# An antibody Fv against a MarR family transcriptional regulator

The surface that the antibody covered on this DNA-binding MarR family regulator from Actinomycetes had two parts. One was a patch of helix, loop and strand that mixed leucines with small and acidic residues. The other was the C-terminal helix, rich in aspartate and glutamate. Nothing here was measured experimentally: the structures and the binding effects alike are computational predictions.

Target sequence: MSTVGSVRNLMTELTSDEIRLWRAWTSASEVSRRRIADDVGAATGLSASDFGVLSRLVHLGEGTLRQNELAASMDWHRSRLSHQLSRMEQRGQVSRSSAGGGMVVTITDAGRAAIDAARPVHAEAVRKHLSGLVPEGQFDAFVDALERIAEGA

Starting antibody: VH: QVQLVQSGSEVKKPGASVKVSCKASGYNFINWVISWVRQAPGQGLEWMGWIRFIGGVAKYGNNLQGRVTVTTDTSTATAYMEVRSLTSDDTAVYYCARNNLLLYPFGFAVWGQGTLVTVSS VL: DVVMTQSPLSLPVTLGQPASISCRSSQSLRYTSSYSALNWFQQRPGQSPRRLIYKATRRSSGVPDRFSGSGSGTTFTLKISRVEAEDVGIYYCMQSLQLPFTFGQGTKVEIK

Computed backbone of the complex, before any changes:
């Protein structure tokens, strides 16, 4: 029986407050994203992937992004995005063309109509499953903490 | 760790061009906006413009607009600033600095080490 | 353009004593009811700028607690509660509410 093992474990383990933070963060982020995606899918038929592609094209690309930039923004492998885009092209939501040595993805009028119709559903889902659950007096502090975490790398 | 690493110092003659690079290392750089800030010897800081990695959208701030072009290469996570038709008034240290697109209007937490450009006849 | 005005431009200080730098903007920098888009940077001799304060009052990670920012709207202050030798350098305020981003003229802090 060694007393040294107890000291060594304390030096390499999370504290109880750190465990509480890590569990809360992991659960909240996973559950909120899933619930938002489920609400949007049920009301609009758009998958989280469909919504992710269309919203990036509109918001970040002003209607158009290079395919490799879109994949990077989603943290996806090129082939996963290519399959997704093929399905969305088949539904007439995006189109692809060659330009400047690579593929360019452009949102169609149908894609814009789909994302525009989904936006209020998404906004309500975010309020229901995320922002509306943050205590009123703590909202700015909570957002500030998340921004510090995102920036601190 | 998140870093911005700039190309080395340059000595140029009037009328030449210079292209300074700023290589980003860090998770999720595609959401970054790279600002360019210059500092002439003994002078303050001047914001020159910025460029967004995703989409390559640039905005410019000072009256160098006709001579300055900012670009990105997403495949190498590198931003560039080119200043054409250099004069001695362009002698300065040129910095890149990062905003996170999702954290507007705040940023500039990460700066490159600076690139001295000396323009002399 | 939003004009940022710092005072003083030169600030000789005594080690261990407090120091204060003012920054005024030509228009309001309020971003939310709680925050203004005002940043403070330190530039030590021969180094890149380092962000000390953002949102007028928030210390960046790794910045000692002797640095504090205050103010909102158009008037802002950076305070150093007890000056240390490593605090020598030039301090800049910068607004990040609208393009073009603009800096104050700088305040040179040096030991008497």
């Amino acid at each position: 029986m060694s007393t040294v093992g107890s000291v060594r474990n304390l030096m390499t383990e999370l504290t109880s407050d750190e465990i509480r933070l890590w569990r809360a963060w992991t659960s909240a982020s996973e559950v909120s994203r899933r619930r938002i995606a489920d609400d949007v899918g049920a009301a609009t038929g758009l998958s989280a992937s469909d919504f992710g592609v269309l919203s990036r094209l509109v918001h970040l690309g002003e209607g158009t992004l290079r395919q490799n930039e879109l994949a990077a923004s989603m943290d996806w492998h090129r082939s996963r995005l290519s399959h997704q885009l093929s399905r969305m092209e088949q539904r007439g939501q995006v189109s692809r063309s060659s330009a400047g040595g690579g593929m360019v993805v452009t949102i169609t009028d149908a894609g814009r109509a789909a994302i525009d119709a989904a936006r209020p559903v998404h906004a309500e889902a975010v309020r229901k499953h995320l922002s509306g659950l943050v205590p009123e007096g703590q909202f700015d502090a909570f957002v500030d903490a998340l921004e510090r975490i995102a920036e601190g790398a | 760790q998140v870093q911005l690493v700039q190309s080395g110092s340059e000595v140029k003659k009037p009328g030449a061009s210079v292209k300074v690079s700023c290589k980003a290392s860090g998770y999720n750089f595609i959401n970054w906006v790279i600002s360019w800030v210059r500092q002439a010897p003994g002078q303050g800081l001047e914001w020159m413009g910025w460029i967004r990695f995703i989409g390559g959208v640039a905005k410019y701030g000072n009256n160098l607009q006709g001579r300055v072009t900012v670009t990105t290469d997403t495949s190498t996570a590198t931003a560039y600033m080119e200043v054409r038709s250099l004069t001695s008034d362009d002698t300065a240290v040129y910095y890149c600095a990062r905003n996170n697109l999702l954290l507007y209007p705040f940023g500039f937490a990460v700066w490159g080490q600076g690139t001295l450009v000396t323009v002399s006849s | 353009d939003v004009v940022m005005t710092q005072s003083p431009l030169s600030l000789p200080v005594t080690l261990g004593q407090p120091a204060s730098i003012s920054c005024r903007s030509s228009q309001s920098l309020r971003y939310t009811s709680s925050y203004s888009a005002l940043n403070w940077f330190q530039q030590r001799p021969g180094q890149s700028p380092r962000r000390l304060i953002y949102k007028a009052t928030r210390r960046s990670s790794g910045v000692p607690d002797r640095f504090s920012g205050s103010g909102s709207g158009t008037t802002f202050t950076l305070k150093i509660s007890r000056v240390e030798a490593e605090d020598v350098g030039i301090y800049y305020c910068m607004q990040s509410l609208q393009l073009p981003f603009t800096f104050g003229q700088g305040t040179k802090v040096e030991i008497k």

Residues are numbered sequentially along each chain, not by an antibody convention. Antibody residues are labelled heavy-chain or light-chain, and the residues they contact belong to the target.

At the start, heavy-chain CDR-H1 and CDR-H2 lay over target L60, L65, E69 and A72. The light chain and part of CDR-H3 faced the C-terminal helix, where light-chain R51, K55 and R58 formed salt bridges with the acidic side chains of E151, E147 and D144. Each design was made from, and compared with, the best one so far, called the parent.

## Design 1: heavy-chain V33I

Heavy-chain V33, in CDR-H1, made no steady contact with the target. Lengthening it to isoleucine was predicted to be helpful, and this design became the parent. The isoleucine made no steady contact either, so the interface did not explain the gain. Better packing within the antibody was one possibility.

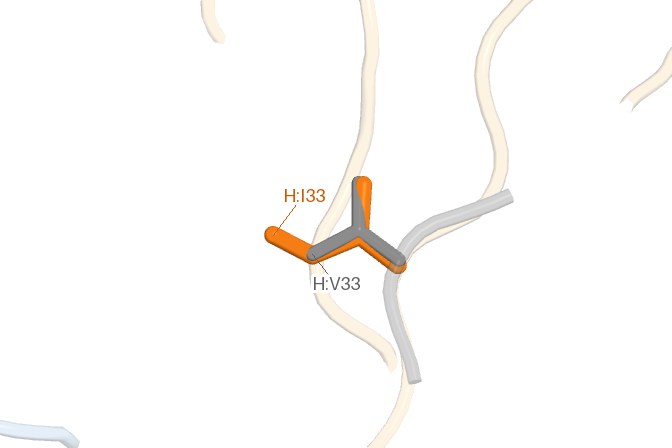
Heavy-chain V33I, with no target residue near enough to draw; close-ups show the old side chain in gray, the new one in orange and target residues in blue. Each close-up shows one of several predicted models, with close polar atoms joined by dashes; the discussion ignores those that don't recur across predictions.

## Design 2: heavy-chain V57A

In CDR-H2, heavy-chain V57 grazed L60 and E62. With alanine in its place the modelled interaction got weaker, and the parent was kept. The shorter side chain had no steady contact, suggesting that even a little nonpolar cover at this edge was useful.

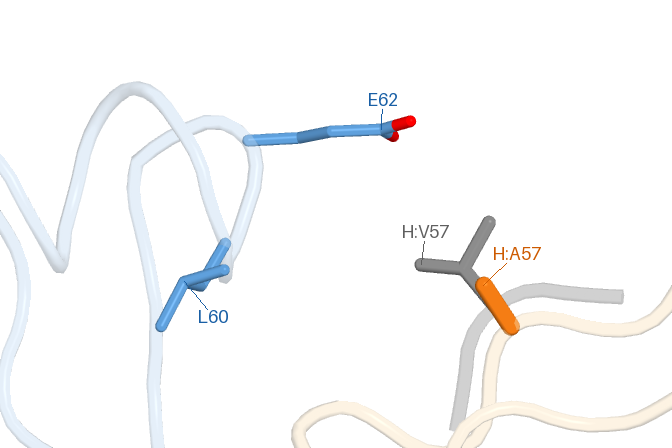
Heavy-chain V57A with target L60 and E62.

## Design 3: heavy-chain I54K / light-chain Y54Q

Heavy-chain I54, in CDR-H2, packed against L60 and L65, while light-chain Y54, in the framework, only brushed R148. The pair of substitutions scored far below the parent and was discarded. No reliable binding pose emerged. A charged lysine would plausibly suit a leucine patch poorly, but the two effects could not be separated.

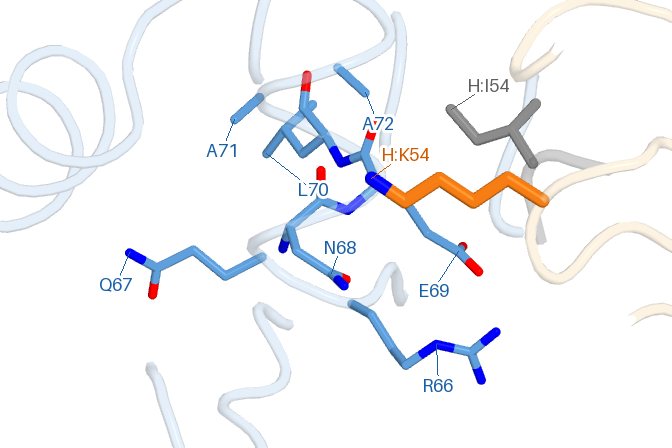
Heavy-chain I54K, overlaid on the parent's pose, with target R66 through A72.

## Design 4: heavy-chain G55F/F106W

The backbone of heavy-chain G55, in CDR-H2, hydrogen-bonded to E69, and heavy-chain F106, in CDR-H3, rested against E147. Enlarging both was predicted to destabilize the complex severely, so neither change was kept. The antibody could not be placed with confidence. Crowding at either position, or at both, may have been responsible.

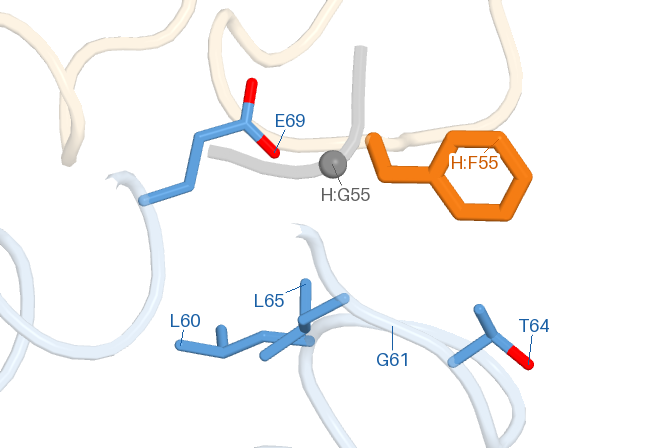
Heavy-chain G55F with target L60, G61, T64, L65 and E69.

## Design 5: light-chain Y54F

Light-chain Y54 lay in slight contact with R148. Predicted affinity fell when its hydroxyl was removed, and the tyrosine stayed. Phenylalanine made no steady contact, which suggested that a polar tip helped this position engage the charged helix.

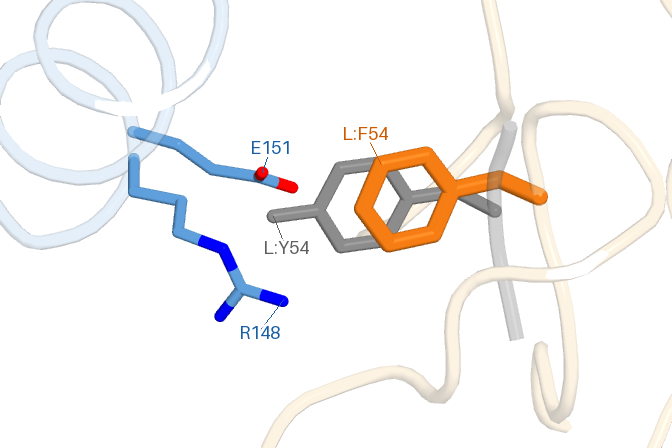
Light-chain Y54F with target R148 and E151.

## Design 6: heavy-chain I54V

Heavy-chain I54 sat against L60 and L65, and valine shortened it by a single carbon. The substitution was predicted to be very harmful and was rejected. Valine still reached both leucines, but heavy-chain R52 lost its packing on L60 and heavy-chain G55 its backbone hydrogen bond to E69. Isoleucine's full length probably seated the whole loop.

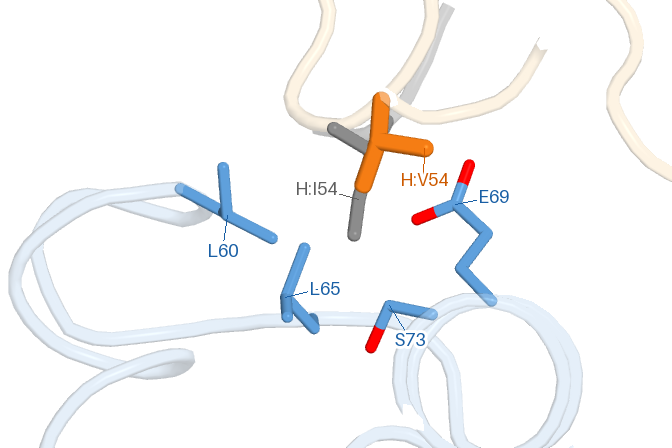
Heavy-chain I54V with target L60, L65, E69 and S73.

## Design 7: heavy-chain I30L

Heavy-chain I30, in CDR-H1, packed across E69, A72 and S73. Its isomer leucine scored far below the parent and was set aside. Leucine retained only A72, and although heavy-chain I54 gained contact with S73, heavy-chain T74 lost E69. Since size and hydrophobicity hardly changed, branching close to the backbone was probably what fitted isoleucine to this helix.

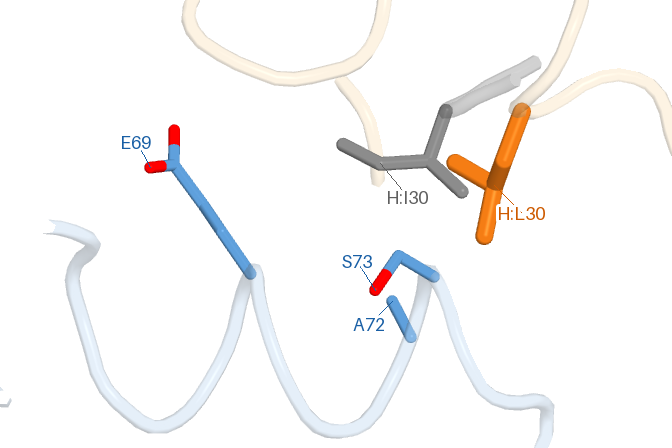
Heavy-chain I30L with target E69, A72 and S73.

## Design 8: heavy-chain F53K

Heavy-chain F53, in CDR-H2, made only glancing contact with E69. With lysine there, predicted affinity fell sharply, and the parent stood. The lysine did form a salt bridge with E69, while heavy-chain T74 lost its packing on that residue. An exposed ion pair must compete with water, and it may have been poor compensation for a ring that supported the loop.

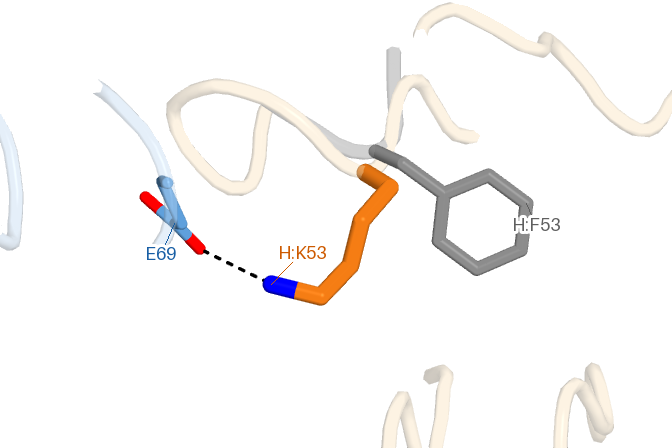
Heavy-chain F53K with target E69.

## Design 9: heavy-chain L103F / light-chain S61F

Heavy-chain L103, in CDR-H3, packed on E147 and E151, and light-chain S61, in CDR-L2, just reached the terminal A153. Together the phenylalanines were predicted to stabilize the complex, and both were carried forward. Heavy-chain F103 lay against E147 and A150, and light-chain F61 against A153. Broad rings may have covered these small nonpolar residues better, though neither substitution was tested alone.

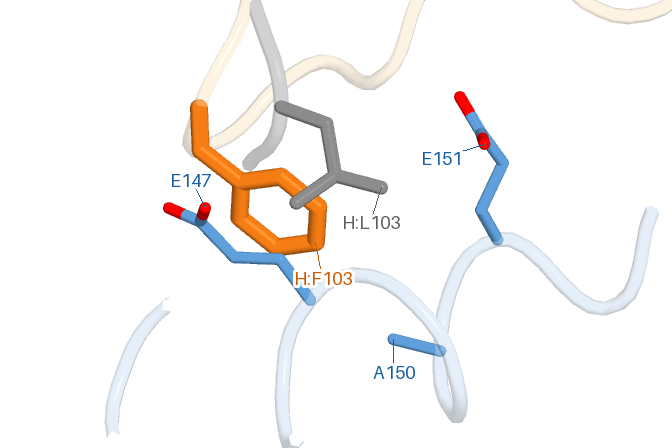
Heavy-chain L103F with target E147, A150 and E151.

## Design 10: light-chain R58I

Light-chain R58, in CDR-L2, packed on D144 and formed a salt bridge with it, but also stood near the like charge of R148. Isoleucine was predicted to be harmless, with no gain to justify keeping it. It merely skimmed D144 and R148. The lost attraction may have been offset by relief from repulsion.

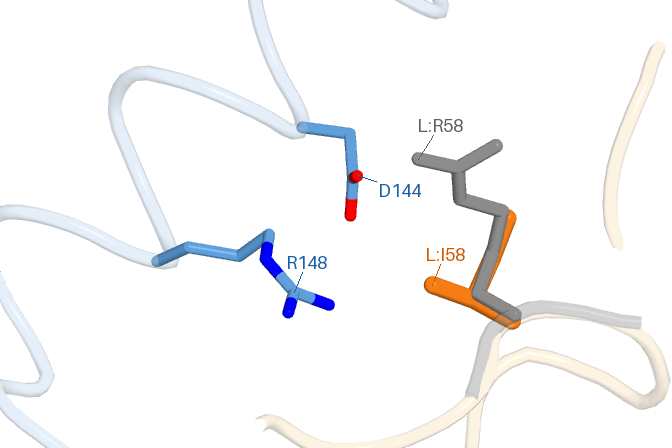
Light-chain R58I with target D144 and R148.

## Design 11: light-chain S33R/F61D

Light-chain S33, in CDR-L1, lightly touched D140, and light-chain F61 packed on A153. With both positions charged, the modelled interaction got weaker, and the design was dropped. The arginine formed a salt bridge with E136 and the aspartate with R148. Contacts around E151 also rearranged: it gained a salt bridge with heavy-chain R98 but lost the one with light-chain R51. The new ion pairs apparently did not repay this disruption and the loss of the ring, although each substitution's share was unknown.

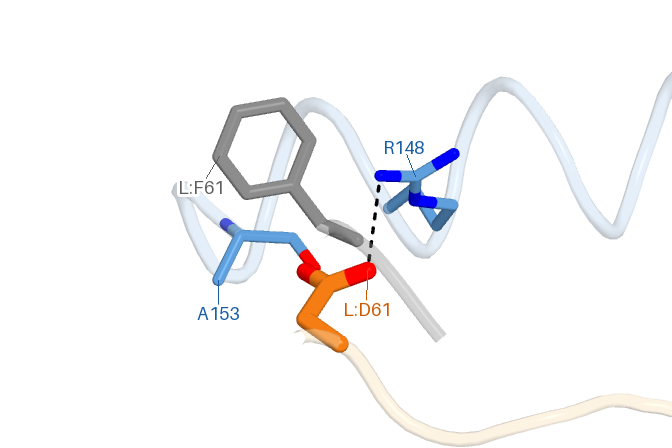
Light-chain F61D with target R148 and A153.

## Design 12: light-chain Y54R

In the current parent, light-chain Y54 packed against R148 and hydrogen-bonded to it. Arginine scored about level with the parent and was not adopted. It formed a salt bridge with D144 but brought its charge close to R148, and light-chain R59 lost its backbone hydrogen bond to that residue. These changes and smaller shifts nearby seemed to cancel. Unlike phenylalanine, arginine preserved a polar tip.

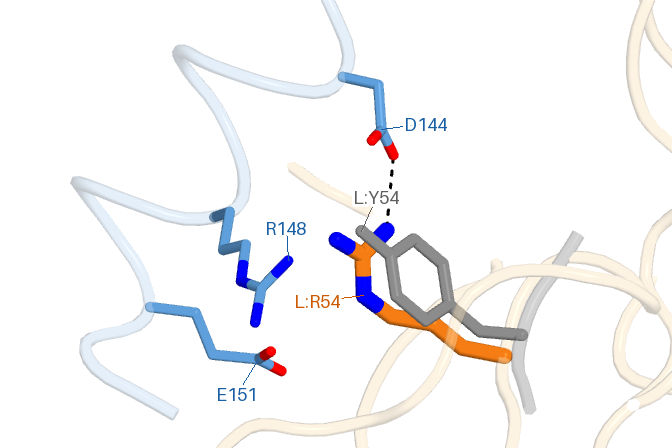
Light-chain Y54R with target D144, R148 and E151.

## Design 13: heavy-chain I30L

Heavy-chain I30 still spanned E69, A72 and S73 when leucine was tried in the newer parent. The modelled interaction again got much weaker, and isoleucine remained. As before, leucine held only A72 while heavy-chain I54 picked up S73, reinforcing the inference that shape mattered here.

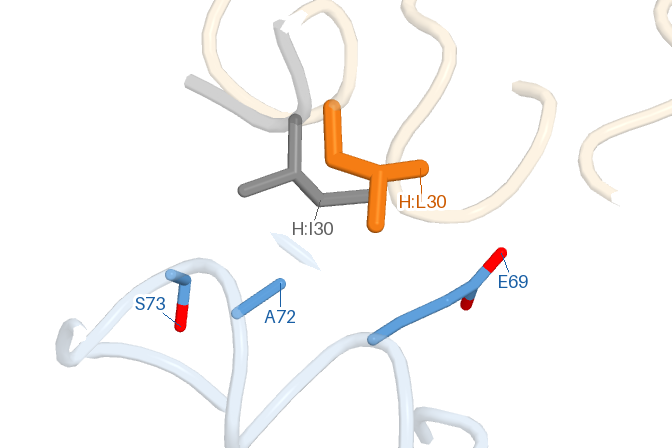
Heavy-chain I30L with target E69, A72 and S73.

## Design 14: heavy-chain N28V

Heavy-chain N28, in CDR-H1, hydrogen-bonded to the backbone of A72. Valine was predicted to destabilize the complex greatly and was not retained. It made no steady contact; heavy-chain I30 also lost E69 and A72, and heavy-chain G55 lost its bond to E69. The asparagine amide probably held the neighboring loops in register, which a nonpolar side chain could not do.

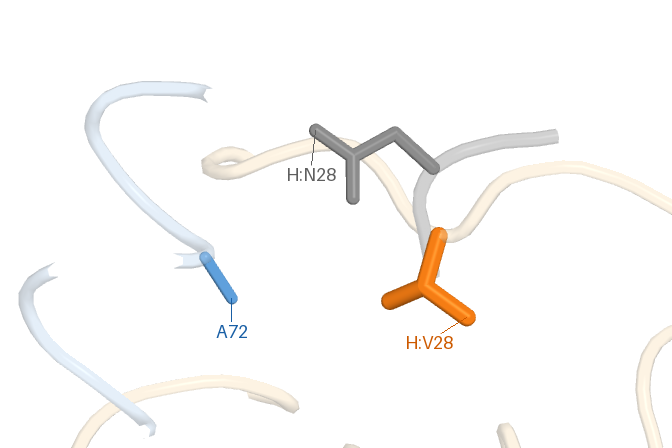
Heavy-chain N28V with target A72.

## Design 15: heavy-chain G55Y

Heavy-chain G55 bonded to E69 through its backbone. Predicted affinity fell steeply with tyrosine, so glycine was kept. The tyrosine packed on G61 and E62 and hydrogen-bonded to E62, but the bond to E69 disappeared. Heavy-chain I30 lost E69 and S73, and heavy-chain R52 its packing on L60. A large ring probably displaced the loop, an explanation that also fitted design 4.

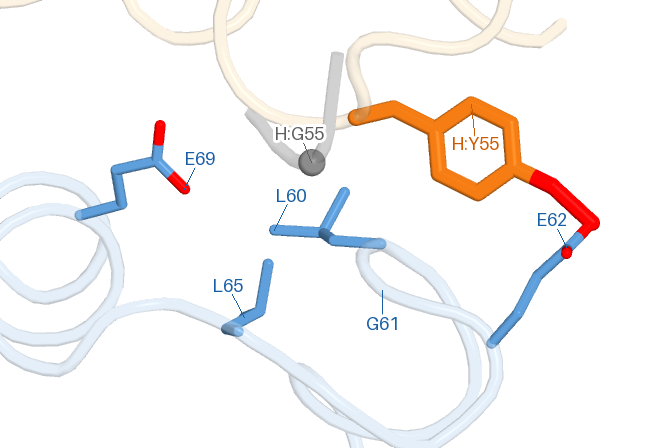
Heavy-chain G55Y with target L60, G61, E62, L65 and E69.

## Design 16: heavy-chain L102G

Heavy-chain L102, in CDR-H3, had no steady contact with the target. The glycine variant scored above the parent and replaced it. Glycine made no steady contact either, and neighboring heavy-chain F103 lost its packing on E147 and A150. The contacts therefore did not account for the gain, though added backbone freedom may have relaxed the loop.

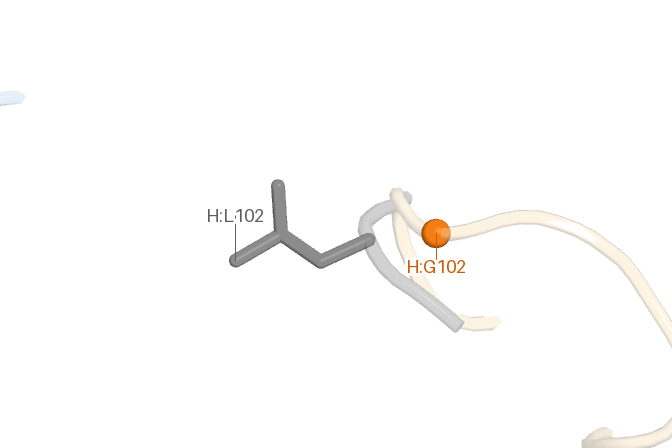
Heavy-chain L102G, with no target residue near enough to draw.

## Design 17: heavy-chain L101W / light-chain R58V

Heavy-chain L101, in CDR-H3, by now only grazed L60, while light-chain R58 kept its packing and salt bridge with D144. The substitutions together left predicted affinity about unchanged, and the parent was retained. Tryptophan found no steady contact, valine brushed D144 and R148, and heavy-chain I54 gained packing on E69. As in design 10, this salt bridge appeared dispensable.

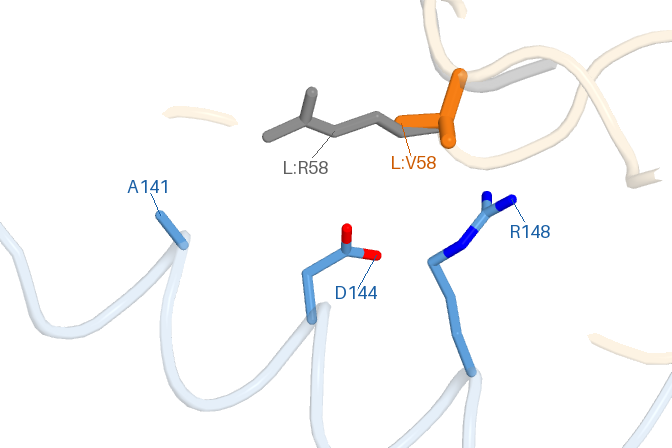
Light-chain R58V with target A141, D144 and R148.

## The resulting antibody

Design 16 was the best overall, combining heavy-chain V33I/L102G/L103F with light-chain S61F. It scored far above the starting antibody, and its interface was predicted with confidence.

Final antibody: VH: QVQLVQSGSEVKKPGASVKVSCKASGYNFINWIISWVRQAPGQGLEWMGWIRFIGGVAKYGNNLQGRVTVTTDTSTATAYMEVRSLTSDDTAVYYCARNNLGFYPFGFAVWGQGTLVTVSS VL: DVVMTQSPLSLPVTLGQPASISCRSSQSLRYTSSYSALNWFQQRPGQSPRRLIYKATRRSFGVPDRFSGSGSGTTFTLKISRVEAEDVGIYYCMQSLQLPFTFGQGTKVEIK

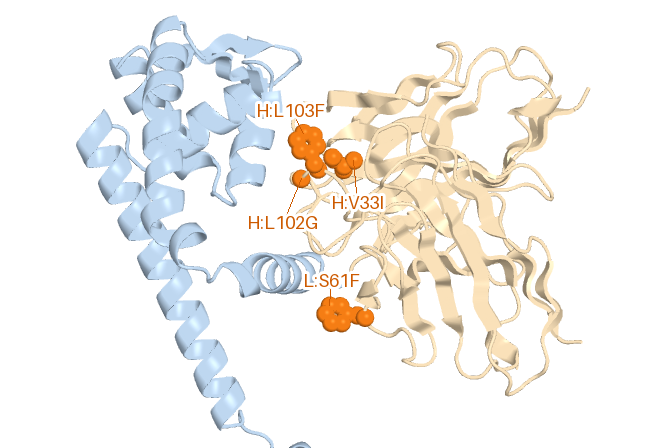
The whole final complex, with the target in pale blue, the antibody in pale orange and side chains that differ from the start as orange spheres.

## What this target wants from a binder

The predictions favored a precise fit to the patch from L60 to S73. That meant a hydrogen-bonding amide at heavy-chain 28, isoleucine at heavy-chain 30 and 54, and glycine at heavy-chain 55. Phenylalanine at heavy-chain 53 and valine at heavy-chain 57 were also preferred to the replacements tried.

On the C-terminal helix, the best model paired light-chain K55 with D144 and E147, and light-chain R51 with E151. Light-chain T32 and S34 hydrogen-bonded to D140, and heavy-chain F106 packed on E147 and E151. None of these was tested alone. Light-chain 54 favored a polar tip, whereas light-chain 58 tolerated losing its charge.

The predicted gains came from the periphery: isoleucine at heavy-chain 33, glycine at heavy-chain 102, and the paired phenylalanines at heavy-chain 103 and light-chain 61. The predictions argued against reshaping the contact isoleucines, putting a ring at heavy-chain 55, or adding salt bridges at the expense of existing packing.